Designing a minibinder for thymidylate synthase

A tyrosine on a strand, in the company of isoleucine and valine side chains, marks this site on thymidylate synthase from Chloroflexota. The binder is a helical protein of 79 residues. Every structure and outcome here reflects how a computer model sees the interface, and none comes from an experiment.

Target sequence: MHLHLNQPAVISEIVDGEAIVVNLESGAYYSMRASAGVIWAALLHGKDAQAIATLLGEVYAVPVEAVAHEVDIFIEQLLAEQLVVPAANPPEAMPPLSIDLPPDETFTPPLLEKYTDMADLLLLDPIHEVDAETGWPQPAPKRH

Starting binder: QEERYAKYEKFIIIFIYFYIRLGRNPDDADEEISEFIAFLKDWLNENPEPYRPDSRLFRIAVRILERLEERLAERRRRQ

Folding the sequences together gives this model.
Amino acid sequence: MHLHLNQPAVISEIVDGEAIVVNLESGAYYSMRASAGVIWAALLHGKDAQAIATLLGEVYAVPVEAVAHEVDIFIEQLLAEQLVVPAANPPEAMPPLSIDLPPDETFTPPLLEKYTDMADLLLLDPIHEVDAETGWPQPAPKRH
Amino acid sequence: QEERYAKYEKFIIIFIYFYIRLGRNPDDADEEISEFIAFLKDWLNENPEPYRPDSRLFRIAVRILERLEERLAERRRRQ
Repeated sequence: MHLHLNQPAVISEIVDGEAIVVNLESGAYYSMRASAGVIWAALLHGKDAQAIATLLGEVYAVPVEAVAHEVDIFIEQLLAEQLVVPAANPPEAMPPLSIDLPPDETFTPPLLEKYTDMADLLLLDPIHEVDAETGWPQPAPKRH
Repeated sequence: QEERYAKYEKFIIIFIYFYIRLGRNPDDADEEISEFIAFLKDWLNENPEPYRPDSRLFRIAVRILERLEERLAERRRRQ
């Protein structure tokens, strides 16, 4: 099963090693650091849960069985928050996955930090999310 | 023009990143954040109508920037 970012509702970038995610339909926003950030980057790069657990074992120098359950739990959280969706195909061609962690970082269970205190701002004009190919809000621009 | 709208998504993300950082750590780099905010405000003002200045993403970016500035000001009063 391949998971894709839930576009266009969810936007994400990695800023200074931290994954920031905004769900423009729910009004929630999220931060993923450390192991959560690694899982997020690898998932969007097309790795499945088993491949992500293998990656974490390599990155943190721990046995795969020590992290595999935590990966499954975290992916279930991402699905429940509607940050990712199942897709038939892997994401399109991507640059090689690059993990940039402090050298001696110890594995900690991934944490999905969720915030809702700007929902009033993030939920402005929800009807634009249902419009044309560009997804522009009012007036849903049909190029004029 | 789609490249310009993708930039608004990035501005929203970056503003939220700093907003989260200001809420976490009282010793964070307020001056660096303030300089970055000033840079992004200048960019937004130089592009007041990338296509539709009242678009949802533009309005969200402006509103989050205002909220970010409020948090930065509150932090400085407590220092």

Binder helix 1 lies against the target's strands, including that tyrosine, Y29. Helix 3 meets the target's stretch from M118 to L124. Each mutant carries changes to the running best, initially the starting binder, and is compared with it.

Mutant 1. What do Y5F and E9D do in helix 1? Result: Predicted binding is weaker. Position 5 has no lasting target contact with either ring, and the shorter acid at 9 still touches target I11. Elsewhere, binder R56 loses its hydrogen bond to the backbone of target L124. That loss may matter, but it cannot be assigned to either change.

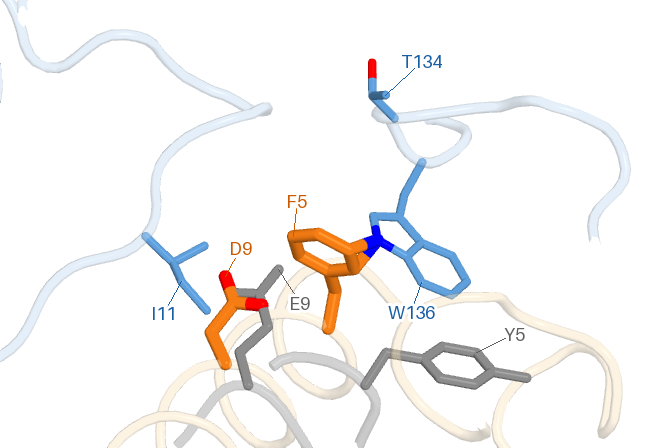
E9D and Y5F near target I11, T134 and W136, with old side chains gray, new ones orange and target residues blue. Dashes in these pictures mark polar contacts in a single prediction; only those that persist from model to model count as bonds in the text.

Mutant 2. How does helix 1 respond to Y19L and R24Q? Result: The modelled interface deteriorates. Leucine at 19 keeps the tyrosine's contact with target M118. Binder R24 forms salt bridges with target E18 and E113 and a hydrogen bond to S31, despite the like charge of target R33 nearby. Neutral glutamine gives these up and only grazes R33. This is the likelier cause, though the changes are not separated.

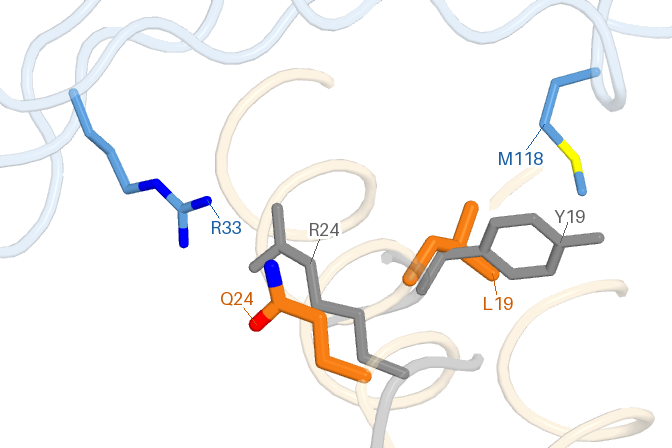
R24Q and Y19L with target R33 and M118.

Mutant 3. What follows from R56V in helix 3? Result: This change is expected to hurt. The arginine donates hydrogen bonds to the target backbone at L24, L122 and L124 and pairs with target E129. Valine's side chain can do neither. It rests against target P126 and E129, with a backbone hydrogen bond to the latter, and the binder shifts. The long polar side chain appears to serve as an anchor.

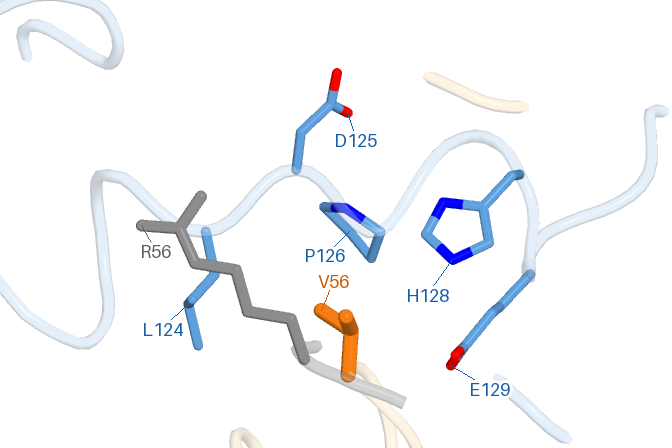
R56V beside target L124, P126 and E129.

Mutant 4. What does E9M do in helix 1? Result: Predicted binding is about the same. Methionine keeps the contact with target I11 and also reaches target L24. As the binder moves, its F15 meets target M118 and L121, while its I60 leaves target L122. Gains and losses may cancel, and the starting binder remains the running best.

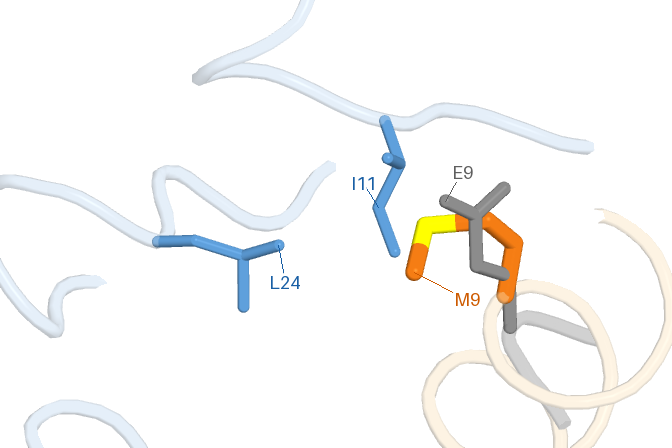
E9M with target I11 and L24.

Mutant 5. How do Q1Y, at the chain's start, and I16V, in helix 1, fare together? Result: The pair weakens predicted binding. Position 1 stays clear of the target. The smaller valine at 16 holds on to target I20, V22 and Y29 but no longer reaches M118. The binder also shifts, and its Y17 loses contact with target E18. Neither change can be blamed alone.

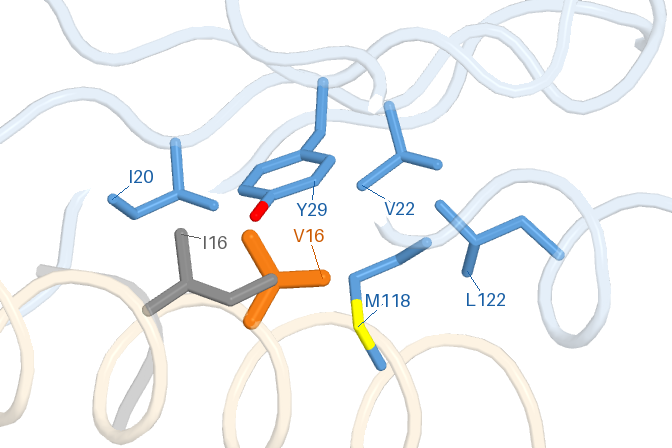
I16V among target I20, V22, Y29 and M118.

Mutant 6. What comes of I12M and Y17F in helix 1? Result: The modelled interface gets worse. Methionine at 12 touches target I11 as isoleucine does. Phenylalanine at 17 still lies against target V15, E18 and I20, but without a hydroxyl it cannot hydrogen bond to D16. The missing bond is a plausible cause, although I12M and an altered binding position cloud the reading.

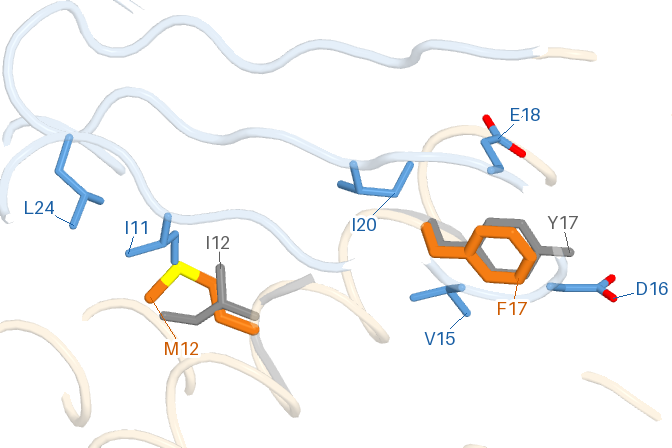
Y17F and I12M with target I11, V15, D16, E18 and I20.

Mutant 7. What happens with R56F and I64N in helix 3? Result: Predicted binding is much weaker. Phenylalanine at 56 meets target L124, P126, E129 and W136, but the arginine's side-chain hydrogen bonds and salt bridge are gone. At 64, an isoleucine packed against target M118 becomes a polar asparagine that only skims M118 and L121. The binder shifts, and both losses probably contribute.

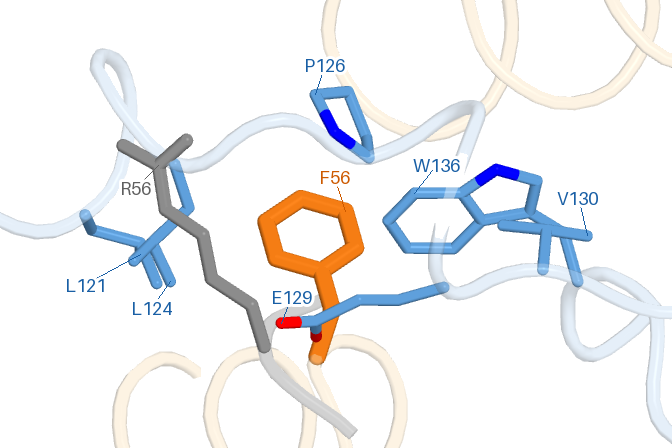
R56F with target L124, P126, E129 and W136.

Mutant 8. What is the effect of R63G in helix 3? Result: The modelled interface improves. Arginine leans on target L121, which glycine hardly reaches. Binder K10 gains a salt bridge with target E13, and binder R67 a hydrogen bond to the backbone of target D117. Glycine usually destabilizes helices, but removing a bulky charged group beside a leucine may let neighbors settle. This mutant becomes the running best.

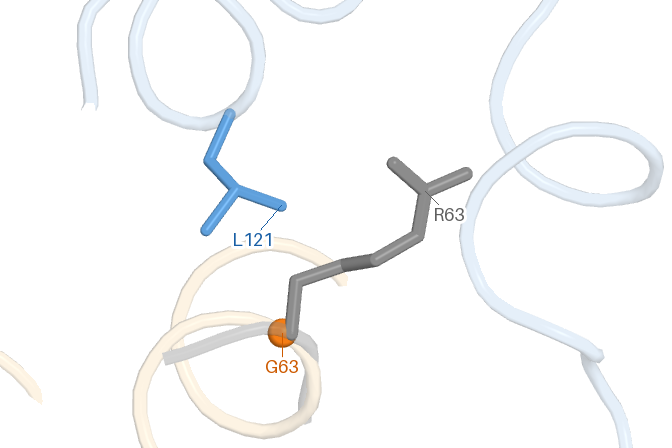
R63G next to target L121.

Mutant 9. What do E9W in helix 1 and V62Y in helix 3 bring? Result: Together they are expected to hurt. Tryptophan at 9 reaches only target I11, as glutamate does, and position 62 has no persistent contact before or after. The binder moves, losing the salt bridge from its K10 to target E13 and the packing of its I60 on target L122. The added bulk may disturb the fit, but which ring is responsible is unclear.

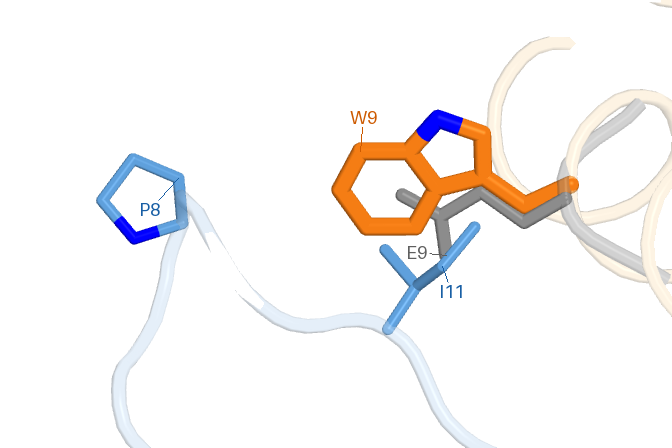
E9W near target P8 and I11.

Mutant 10. How do F15I and I16V combine in helix 1? Result: Predicted binding is stronger. Neither residue at 15 holds a target contact. In the running best, binder I16 touches target I20 and Y29, and valine adds V22. Binder I64 gains target L122, R67 gains target M118, and R71 pairs with target D117, although the K10 salt bridge disappears. Since I16V also appears in mutant 5, its effect may depend on context, or F15I may be responsible. Both changes join R63G in the running best.

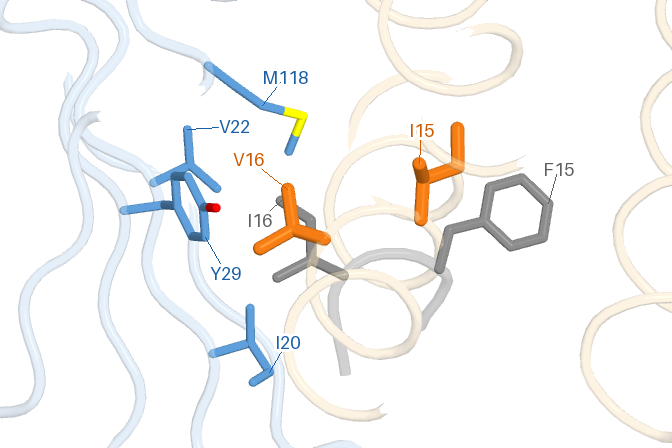
I16V and F15I with target I20, V22, Y29 and M118.

Mutant 11. What do F58Y and R59L do in helix 3? Result: The modelled interface is neither better nor worse. Position 58 stays off the target. At 59, arginine's contact with target I127 gives way to leucine's with L124, P126 and E129. Wider contact along this loop brings no evident benefit, and the pair is not kept.

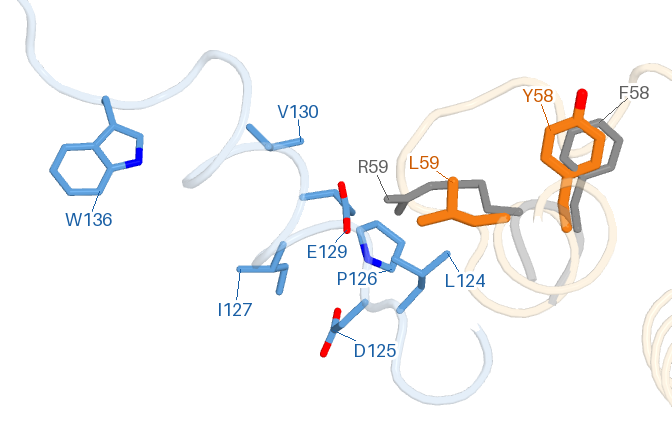
R59L and F58Y by target L124, P126, I127 and E129.

Mutant 12. What follows from Y17R in helix 1? Result: The modelled interface deteriorates sharply. Arginine replaces the hydrogen bond to target D16 with a salt bridge and still touches target V15 and I20, but not E18. The binder shifts: its R56 loses target P126 and the bond to the L124 backbone, and its I64 leaves target L122. Charge pairing apparently cannot replace the fit of a flat, rigid ring.

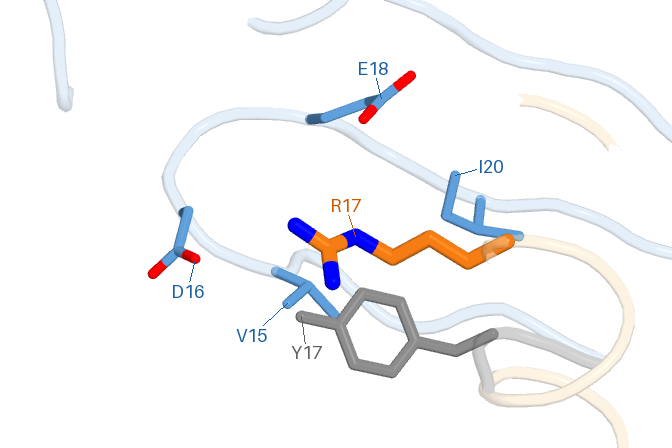
Y17R with target V15, D16, E18 and I20.

Mutant 13. What does F58Y do alone? Result: Predicted binding is essentially unchanged. Neither ring at this helix 3 position makes lasting contact, so the added hydroxyl has no target partner. This suggests that R59L in mutant 11 is also close to neutral. The running best stays.

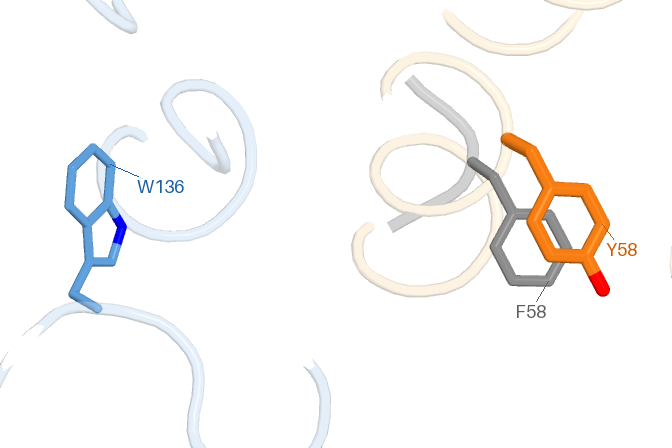
F58Y with target W136.

Mutant 14. How does V62Q fare in helix 3? Result: It is expected neither to help nor to hurt. In the running best, the valine touches target W136. The more polar glutamine lets go and the binder shifts, so this hydrophobic contact seems dispensable. The change is not carried forward.

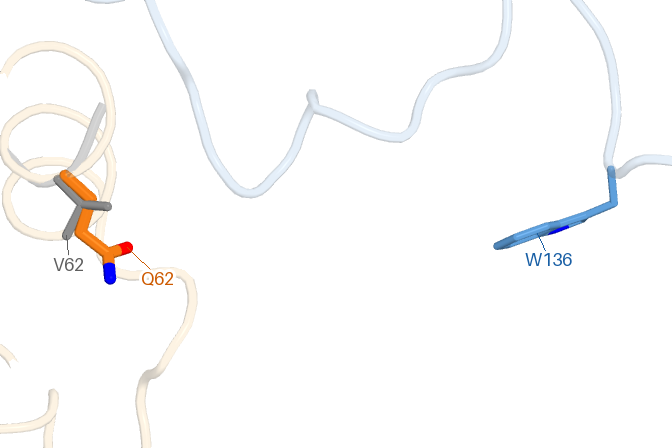
V62Q near target W136.

Mutant 15. What happens when Y17R and F58Y are combined? Result: Predicted binding is far weaker. Arginine again pairs with target D16 and loses E18, while position 58 remains uninvolved. Binder V16 loses target I20, R56 loses target P126, and I64 loses target L122. Given mutants 12 and 13, Y17R is the probable cause.

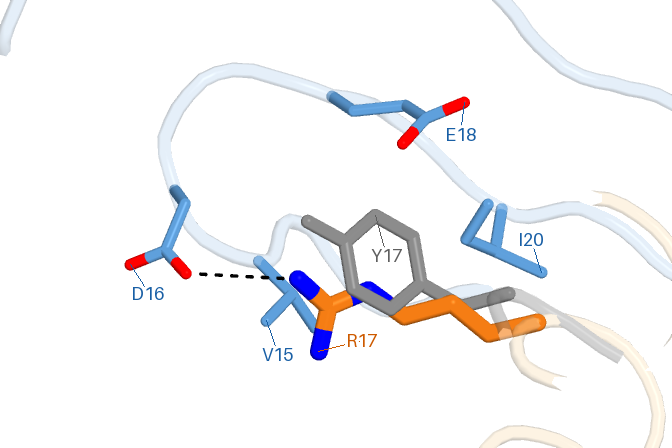
Y17R beside target V15, D16, E18 and I20.

Mutant 16. What comes of F39D in helix 2 and R52A in a loop? Result: The modelled interface holds about level. Position 39 does not engage the target with either side chain. Binder R52 only brushes target I127 and V130, so alanine has little to lose. Neither change is kept, and this comparison says little about the binder's own stability.

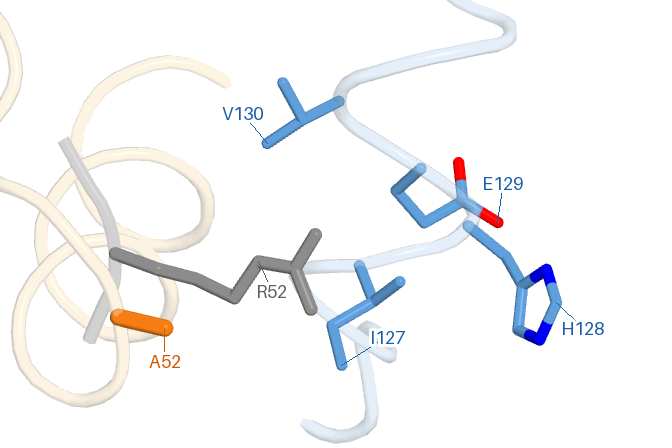
R52A near target I127 and V130.

Mutant 17. What is the effect of I60F in helix 3? Result: The change is expected to hurt. Isoleucine packs against target L122, whereas phenylalanine meets L121, P126 and W136 as the binder moves. Binder V16 loses target I20, Y17 loses target E18, and R56 loses its bond to the backbone of target L24. The larger ring seems to find new partners at the expense of established ones.

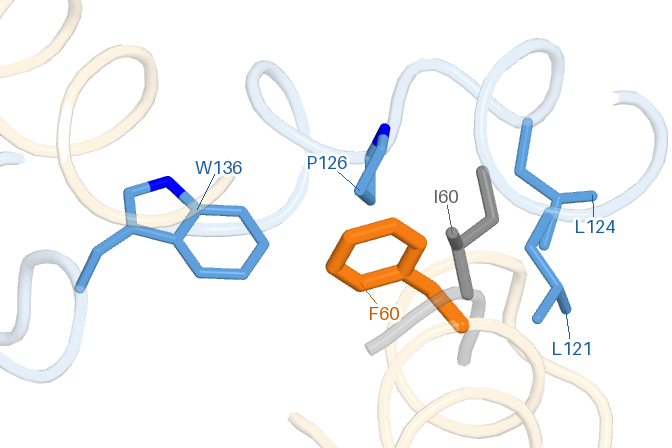
I60F among target L121, L124, P126 and W136.

The overall best is mutant 10, carrying F15I, I16V and R63G. Its predicted binding is far stronger than that of the starting binder, and its interface is modelled with confidence.

Final binder: QEERYAKYEKFIIIIVYFYIRLGRNPDDADEEISEFIAFLKDWLNENPEPYRPDSRLFRIAVGILERLEERLAERRRRQ

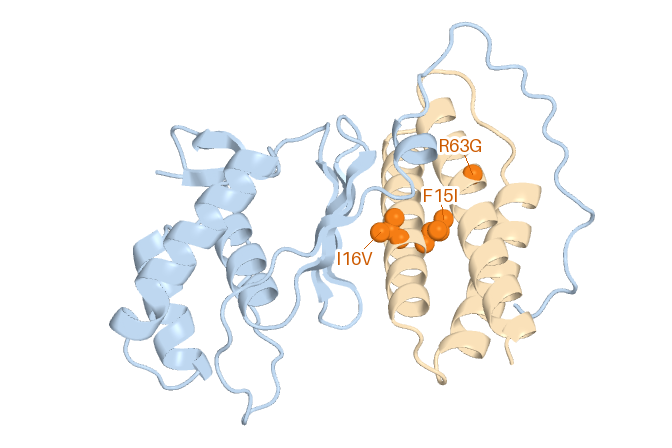
The final complex, with the target pale blue, the binder pale orange and side chains that differ from the start as orange spheres.

What does this target want from a binder? Along the target's strands, the predictions favor aliphatic side chains at binder positions 13, 16 and 20, which together cover target I11, I20, V22, Y29 and Y115, though 13 and 20 are never varied. They favor tyrosine at 17, with its ring against target V15 and I20 and its hydroxyl bonded to D16. Arginine at 24 suits target E18 and E113, on the evidence of a paired change.

In helix 3, the predictions favor arginine at 56 to bond with the target backbone, and isoleucines at 60 and 64 against the patch formed by target M118, L121 and L122. Glycine is preferred to arginine at 63. Binder R67 and R71 pair with target D120 and D117 in the final model, but are untested.

The changes to avoid, as modelled, are arginine at 17, a hydrophobic replacement at 56, phenylalanine at 60 and probably a polar residue at 64. Extra contact with the target loop around P126 and W136 earns no predicted gain in these mutants, so the favored designs preserve the strand packing and its polar anchors first.